Scientist: The target is peptidoglycan-associated lipoprotein from Pseudomonadota: MRRKLATTVVVASAMALAACQSKAPDTLPPQPAGSTPPPDSAGPIPGSQADFLAQMSGRQVIYFDTDRYNIDSADIAALQAQAQWMQQYPNKRATIEGHSDERGTRDYNLALGERRANAAKNYLVSLGVDASRLSTVSYGKERPEALGSDESAWSRNRRAVTITID

The starting binder is a nanobody: QVQLQESGGGLVQPGGSLRLSCAASGFTIIDYIMSWVRQAPGEGREWVSSIAVATGGTFYAKSVKGRFTIARDNVKNTLYLLMDSLKSDDTAVYYCAKVDLDGATIEYSWGQGTQVTVSS

The two are predicted to dock like this:
């Protein structure tokens, strides 16, 4: 199932998906001079991690079903928003953290987290974010977002989180 | 079984326009991210544009933004690149690509490419 077509290495090594910042988002034009924050604004500094979090409004986190690492339709909207932001700030780098819920072995969950982080990275790269701007790390089950041994906690832990680097 | 066939390239003067087409068969483009990538002589491949076909979200390299438009026709299963204000730096073979995401890997299916030459 993994290898449907040949020559992944040639394509994967292609800096052909080198993303450049785009000033024209899908639905709205880039903010010209009149859209800069006013002087003395208390808002986040444009292009900072705080700005990223404010503009993402939770979309910096994508979620997965049990034992899965595929990107579903809800994740697609979040990753597209992340890619649009990354295009506005072409020098910004980010780390994508992969996580799992508590069930299973430490080694299994470390591998699952790695696959989740890479799935998110690969999606962003396919939208033109330069792969060199993105790093992945897996924490497996070692950094839960929610505590508890039930689905309400597990669903919050099955996630990948994008964190921009200042 | 995946096949991608680019067409519409040619010789054009600076400032001119071209429309590239990519006819897809063996899959339905609506389920995928589709991309245009170009390769100038002696260079590596350079990403030009992507569309998340189901949502219509579009993304462009800085070097082409404002001049190129990616589009699709889901009924004809065809991807387009509308190229305006062409420059000599746009001379390249243009490839259409289907993006396959399998979590741990990213795989591309490529067409044969279509040559675009912008000569002064």
């Amino acid at each position: 199932m993994r290898r449907k077509l040949a020559t992944t290495v040639v394509v994967a090594s292609a800096m052909a998906l080198a993303a450049c910042q785009s000033k024209a988002p899908d639905t709205l034009p880039p903010q010209p001079a009149g859209s800069t924050p006013p002087p003395d604004s208390a808002g986040p500094i444009p292009g900072s991690q705080a700005d990223f979090l404010a503009q993402m409004s939770g979309r910096q986190v994508i979620y997965f079903d049990t034992d899965r690492y595929n990107i579903d339709s809800a994740d697609i909207a979040a990753l597209q928003a992340q890619a649009q932001w990354m295009q506005q700030y072409p020098n910004k780098r980010a780390t994508i953290e992969g996580h799992s819920d508590e069930r299973g072995t430490r080694d299994y969950n470390l591998a699952l987290g790695e696959r989740r982080a890479n799935a998110a990275k690969n999606y962003l790269v396919s939208l033109g974010v330069d792969a060199s701007r993105l790093s992945t790390v897996s924490y497996g089950k070692e950094r839960p977002e929610a505590l508890g041994s039930d689905e309400s906690a597990w669903s919050r832990n099955r996630r990948a989180v994008t964190i921009t680097i200042d | 079984q995946v096949q991608l066939q680019e067409s519409g390239g040619g010789l054009v003067q600076p400032g001119g326009s071209l429309r590239l087409s990519c006819a897809a068969s063996g899959f339905t483009i609506i389920d995928y991210i589709m991309s245009w990538v170009r390769q100038a002589p002696g260079e590596g491949r350079e990403w030009v544009s992507s569309i998340a076909v189901a949502t219509g979200g579009t993304f462009y390299a800085k070097s082409v933004k404002g001049r190129f438009t990616i589009a699709r026709d889901n009924v004809k299963n065809t991807l387009y690149l509308l190229m305006d204000s062409l420059k000599s730096d746009d001379t390249a073979v243009y490839y259409c690509a289907k993006v396959d995401l399998d979590g741990a890997t990213i795989e591309y299916s490529w067409g044969q490419g279509t040559q675009v030459t912008v000569s002064s």

Where do they meet?

Colleague: The site is mostly helical, spanning target Ile76 to Gln87 and Arg115 to Leu127, with Tyr69 and Gly128 in loops. The nanobody's CDR2 lies against the first stretch, while all three CDRs reach the second. Numbering is sequential along each chain, without an antibody scheme. All the structures and binding outcomes here are computed, not measured.

Scientist: How does the Y108V mutant stack up against the starting design?

Colleague: Far behind in predicted binding. Binder Tyr108 in CDR3 only grazes target Val125, yet with valine there is no reliable pose. So slight a contact doesn't explain the loss; perhaps the ring supports the loop.

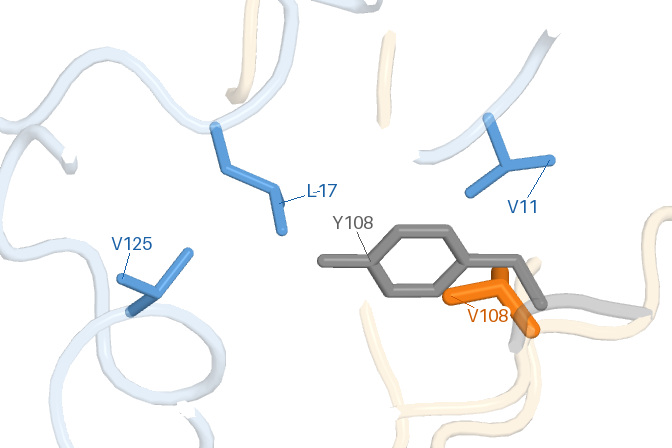
Y108V laid onto the earlier pose, with the old side chain gray, the new one orange, and target Val11, Leu17 and Val125 blue. The close-ups each come from a single predicted structure, whose polar contacts are dashed; only those that persist from model to model count as bonds in the text.

Scientist: Does A104D give better affinity than the start?

Colleague: Yes, predicted affinity improves, making this the current lead. In CDR3, alanine only brushes target Tyr69, Asn118 and Asn122. Aspartate packs against target Tyr69 and Arg115, forms a salt bridge with that arginine, and hydrogen-bonds through its backbone to Asn122. Both its reach and its negative charge may help.

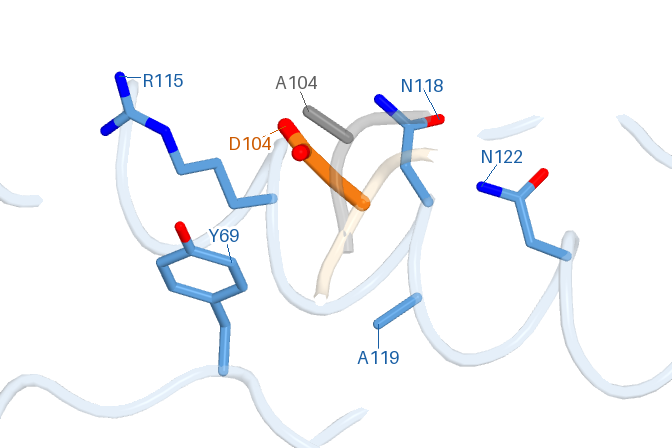
A104D with target Tyr69, Arg115, Asn118 and Asn122.

Scientist: If we swap in I106H, does the binder hold on any differently?

Colleague: Yes, it is predicted to lose much of its hold. Binder Ile106 in CDR3 rests on target Asn122 and Ser126, whereas the mutant cannot be placed with confidence. A flat, polar ring may fit poorly there.

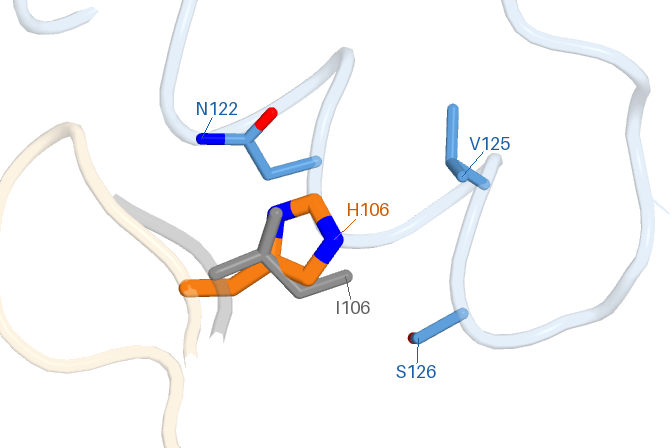
I106H with target Asn122, Val125 and Ser126.

Scientist: Would you expect I33V to destabilise the complex?

Colleague: No, the complex is expected to be more stable, so I33V joins A104D in the current lead. Both side chains at this CDR1 position touch target Tyr123, Ser126 and Leu127. The pose shifts, so losing a methyl group may let the binder settle better, though the contacts alone don't show why.

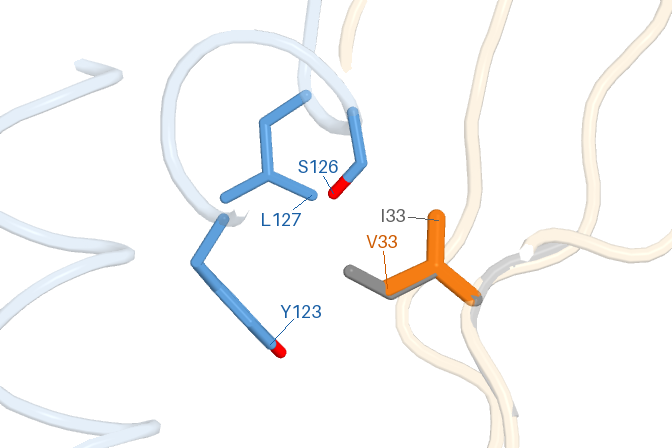
I33V with target Tyr123, Ser126 and Leu127, the old binder laid onto the new pose.

Scientist: How does F59Y compare with the current lead?

Colleague: Its predicted binding is far behind. Either ring at this CDR2 position lies against target Gln80, Ala83, Gln84, Gln87 and Leu127. With tyrosine, however, the binder moves and its Asp104 loses the salt bridge to target Arg115. The added hydroxyl may be hard to accommodate.

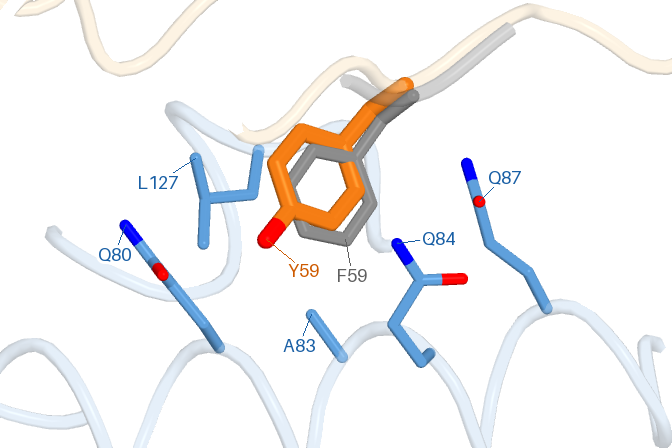
F59Y with target Gln80, Ala83, Gln84, Gln87 and Leu127.

Scientist: With Val33 now in the binder, does I106H improve affinity?

Colleague: No, predicted affinity is much poorer. Histidine trades isoleucine's contacts with target Asn122 and Ser126 for Val125. The pose changes, and binder Asp104 loses its backbone hydrogen bond to target Asn122. Again, the ring seems a poor substitute for an aliphatic chain.

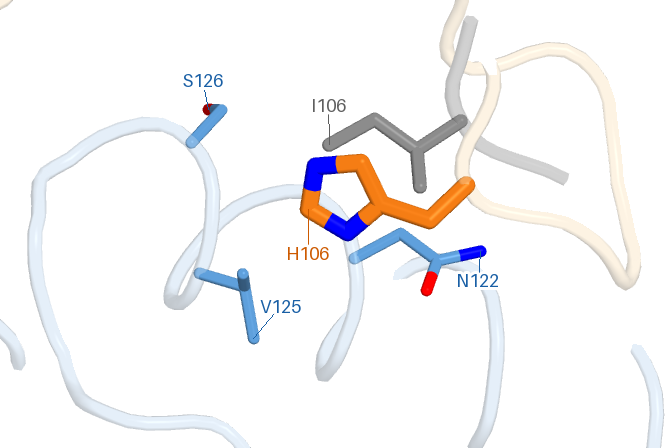
I106H with target Asn122, Val125 and Ser126.

Scientist: Does swapping in E107T change the binder's hold?

Colleague: Not really in the prediction, so the current lead stays. Neither glutamate nor threonine at this CDR3 position keeps a lasting contact with the target, which probably explains the tolerance. A shift brings binder Leu101 against target Ser126, without evident benefit.

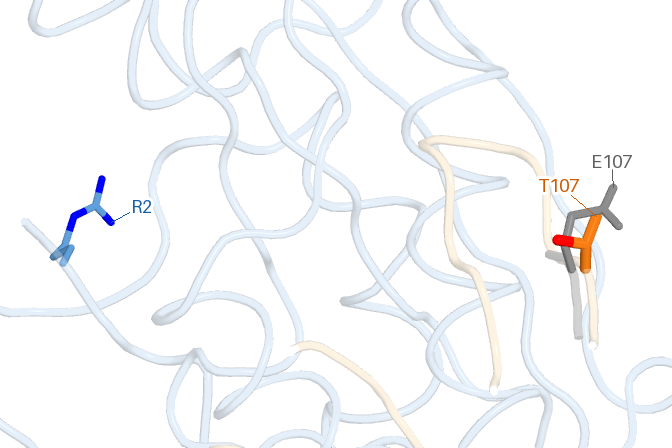
E107T with target Arg2.

Scientist: Would you expect V33L to destabilise the complex?

Colleague: Yes, the modelled complex is much less stable. Leucine keeps valine's contacts with target Tyr123 and Leu127 but loses Ser126. As the binder moves, its Ile106 also leaves that serine, and its Tyr60 loses a backbone hydrogen bond to target Gln87. Valine and isoleucine both branch next to the backbone, and that compact shape may fit better than leucine's.

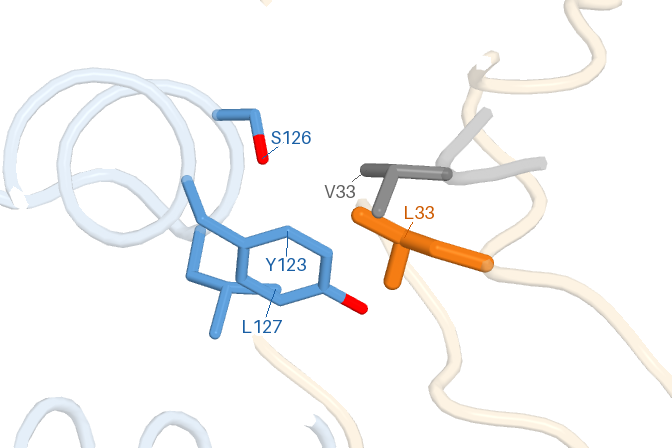
V33L with target Tyr123, Ser126 and Leu127.

Scientist: Where does D104M stand against the current lead?

Colleague: Roughly level in predicted binding, so aspartate stays. Methionine gives up the salt bridge to target Arg115 and the backbone bond to Asn122, but packs against Arg115 and Asn118. In the shifted pose, binder Gly103 gains a backbone hydrogen bond with target Ala119. These contacts may compensate, so a negative charge seems optional.

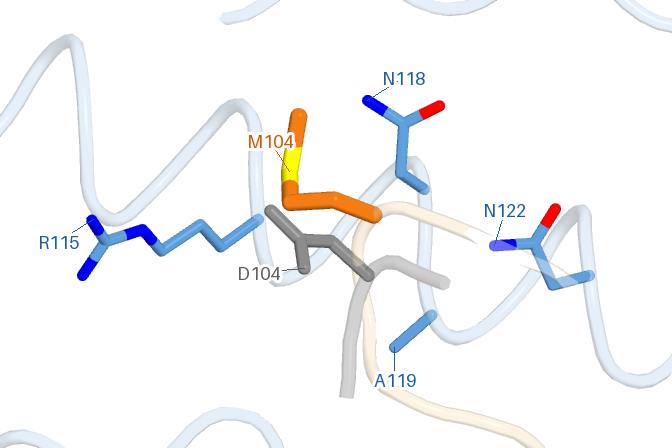
D104M with target Arg115, Asn118, Ala119 and Asn122.

Scientist: If we put in S50R, does the grip change?

Colleague: Yes, the predicted grip is far weaker. Binder Ser50 in CDR2 hydrogen-bonds to the backbone of target Ser126, while arginine yields no dependable pose. A long, charged chain probably cannot fit where the small hydroxyl sits.

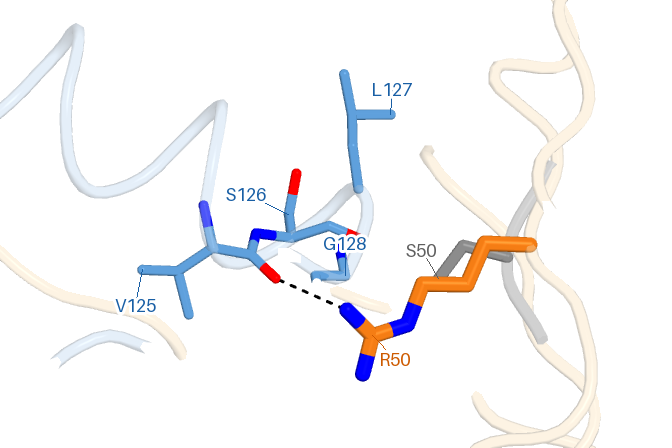
S50R with target Val125, Ser126, Leu127 and Gly128.

Scientist: Does I106L give better affinity?

Colleague: No, computed affinity is about equal, and isoleucine stays. Leucine keeps the contact with target Asn122 and exchanges Ser126 for Val125 as the pose adjusts. Set beside histidine, this suggests that aliphatic character matters more here than exact branching.

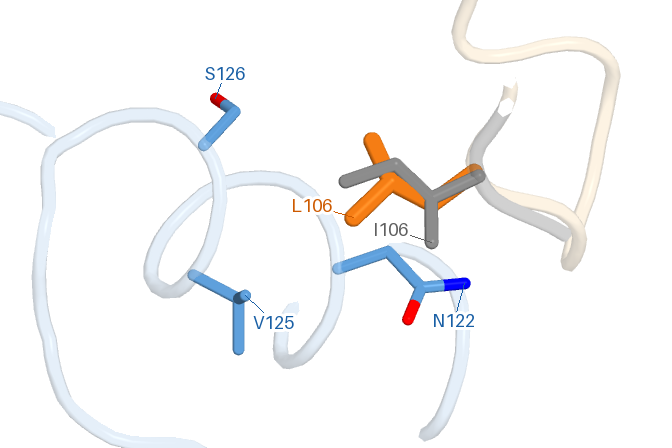
I106L with target Asn122, Val125 and Ser126.

Scientist: Would T55N make the complex less stable?

Colleague: No, predicted stability is about the same, and the replacement isn't kept. Binder Thr55 in CDR2 touches and hydrogen-bonds to target Gln80, while asparagine finds no steady partner. The binder shifts, bringing its Val53, Leu101 and Asp104 against target Ile76, Ser126 and Tyr69 respectively, which may offset the loss.

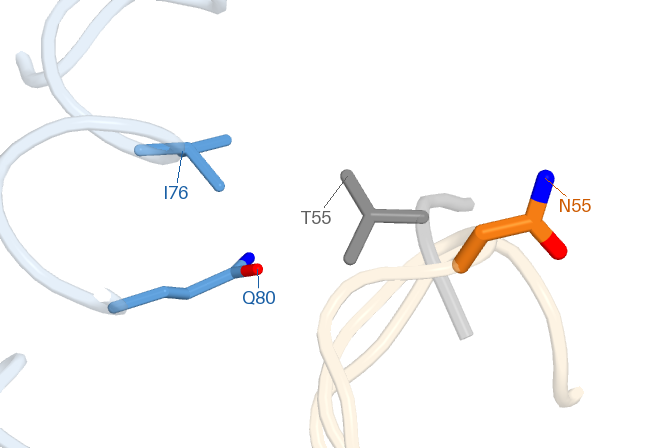
T55N with target Ile76 and Gln80.

Scientist: How does the A52V mutant stack up?

Colleague: Ahead in predicted binding, so it becomes the current lead. Alanine at this CDR2 position scarcely reaches target Gln80 and Tyr123, whereas valine packs against Leu127. The pose shifts: binder Ile106 moves from target Ser126 to Val125, and binder Asp104 stops packing against target Arg115. Covering more of the hydrophobic leucine plausibly accounts for the gain.

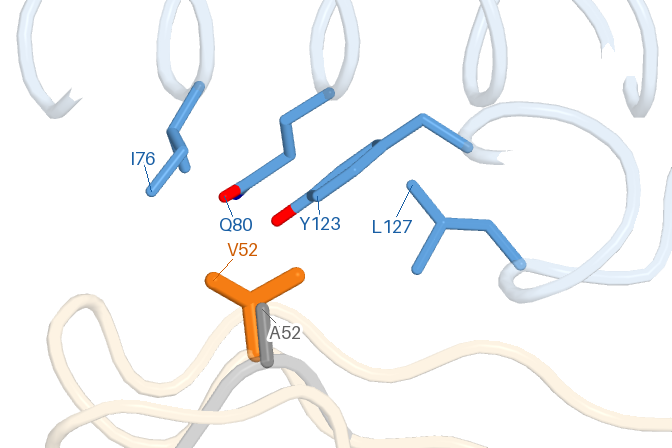
A52V with target Ile76, Gln80, Tyr123 and Leu127.

Scientist: Does G57Y improve on that affinity?

Colleague: No, predicted affinity is poorer. Binder Gly57 in CDR2 only skims target Gln80, and tyrosine packs against Gln80 and Gln84. But the binder shifts, its Phe59 losing target Gln80 and its Ser50 losing target Leu127. The new ring seems to come at its neighbours' expense.

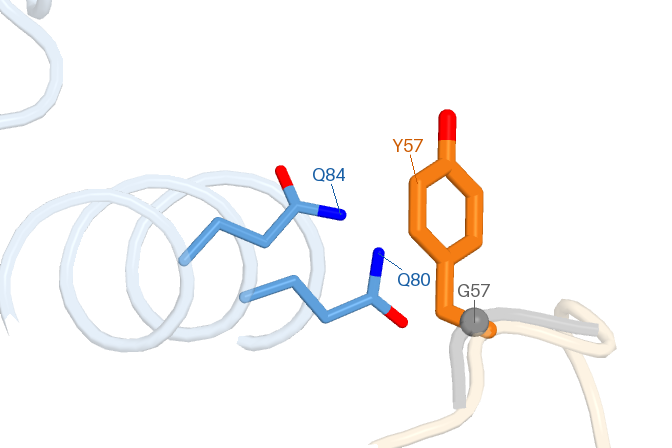
G57Y with target Gln80 and Gln84.

Scientist: With G57R, does the binder hold on any differently?

Colleague: Yes, its modelled hold is far weaker. Arginine goes beyond glycine's light touch, lying against target Gln80 and hydrogen-bonding to Gln84. Meanwhile, binder Ser50 and Val52 both leave target Leu127, and binder Thr55 loses its bond to target Gln80. Bulk here apparently disrupts the rest of CDR2.

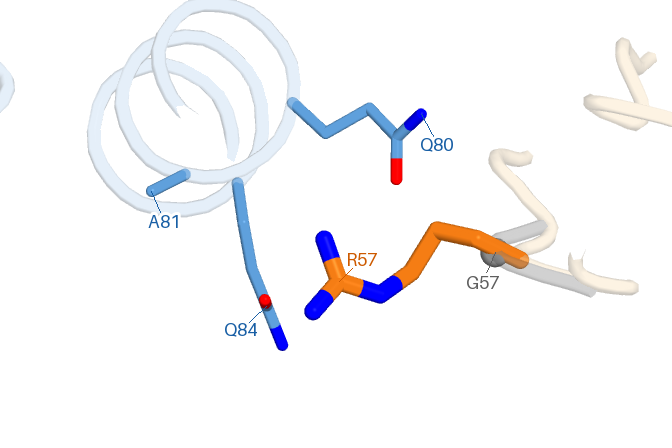
G57R with target Gln80, Ala81 and Gln84.

Scientist: Would you expect F59T to destabilise the complex?

Colleague: Yes, it is predicted to be less stable. Phenylalanine spans target Gln80, Ala83, Gln84 and Leu127; threonine reaches only Leu127, adding a hydrogen bond to its backbone. Other contacts rearrange, with binder Val52 moving from target Leu127 to Ile76. The new contacts probably cannot replace the ring's broad coverage.

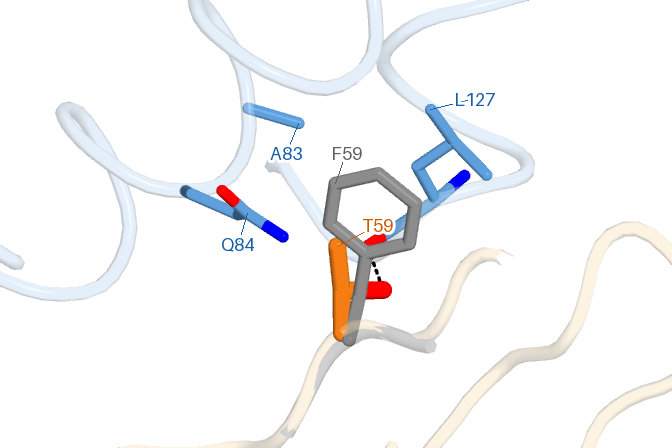
F59T with target Ala83, Gln84 and Leu127, the old binder laid onto the new pose.

Scientist: Does L101Y give better affinity than the current lead?

Colleague: No, computed affinity is poorer. Binder Leu101 in CDR3 sits against target Asn122 and Tyr123. Tyrosine keeps both and adds packing and a hydrogen bond to target Ser126, so the contacts don't explain the decline.

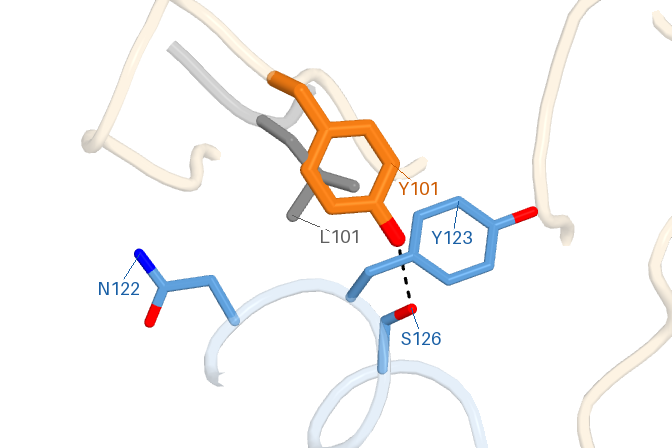
L101Y with target Asn122, Tyr123 and Ser126.

Scientist: How does F59Y compare now that the binder carries Val52?

Colleague: It falls behind the current lead in predicted binding. Tyrosine retains phenylalanine's contacts, adds target Gln87 and hydrogen-bonds to the backbone of Gln80, but binder Ser50 comes away from target Leu127. In both backgrounds, accommodating the hydroxyl appears to cost contact elsewhere.

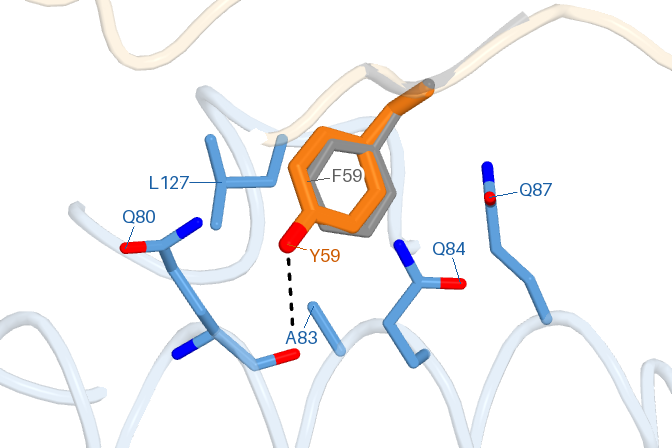
F59Y with target Gln80, Ala83, Gln84, Gln87 and Leu127.

Scientist: Which design ranks highest overall?

Colleague: The one carrying I33V, A52V and A104D. Its interface is modelled with confidence, and its predicted binding is far better than the start's. Its sequence is: QVQLQESGGGLVQPGGSLRLSCAASGFTIIDYVMSWVRQAPGEGREWVSSIVVATGGTFYAKSVKGRFTIARDNVKNTLYLLMDSLKSDDTAVYYCAKVDLDGDTIEYSWGQGTQVTVSS

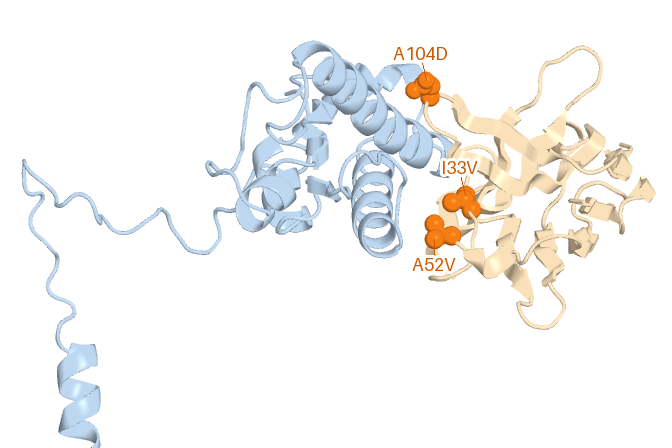
The whole final complex, with the target pale blue, the binder pale orange, and the I33V, A52V and A104D side chains as orange spheres.

Scientist: So what does this target want from a binder?

Colleague: The predictions favor compact, largely hydrophobic packing around target Tyr123, Ser126 and Leu127. On the binder, that means valine at 33 and 52, a small serine at 50 bonding to the target backbone, and phenylalanine at 59 bridging the helices. Binder Trp47 also covers target Leu127 and Gly128, though no mutant tests it.

In CDR3, they favor leucine at 101 and isoleucine or leucine at 106, both against target Asn122. Binder position 104 does well with aspartate or methionine, each able to reach target Arg115, and binder Tyr108 is worth keeping despite its slight contact. T55N and E107T make little difference.

They argue against bulky replacements at binder positions 50 and 57, leucine at 33, histidine at 106, valine at 108, threonine at 59, and tyrosine at 59 or 101. An added hydrogen bond is no guarantee of better predicted binding, especially when packing around target Leu127 is lost.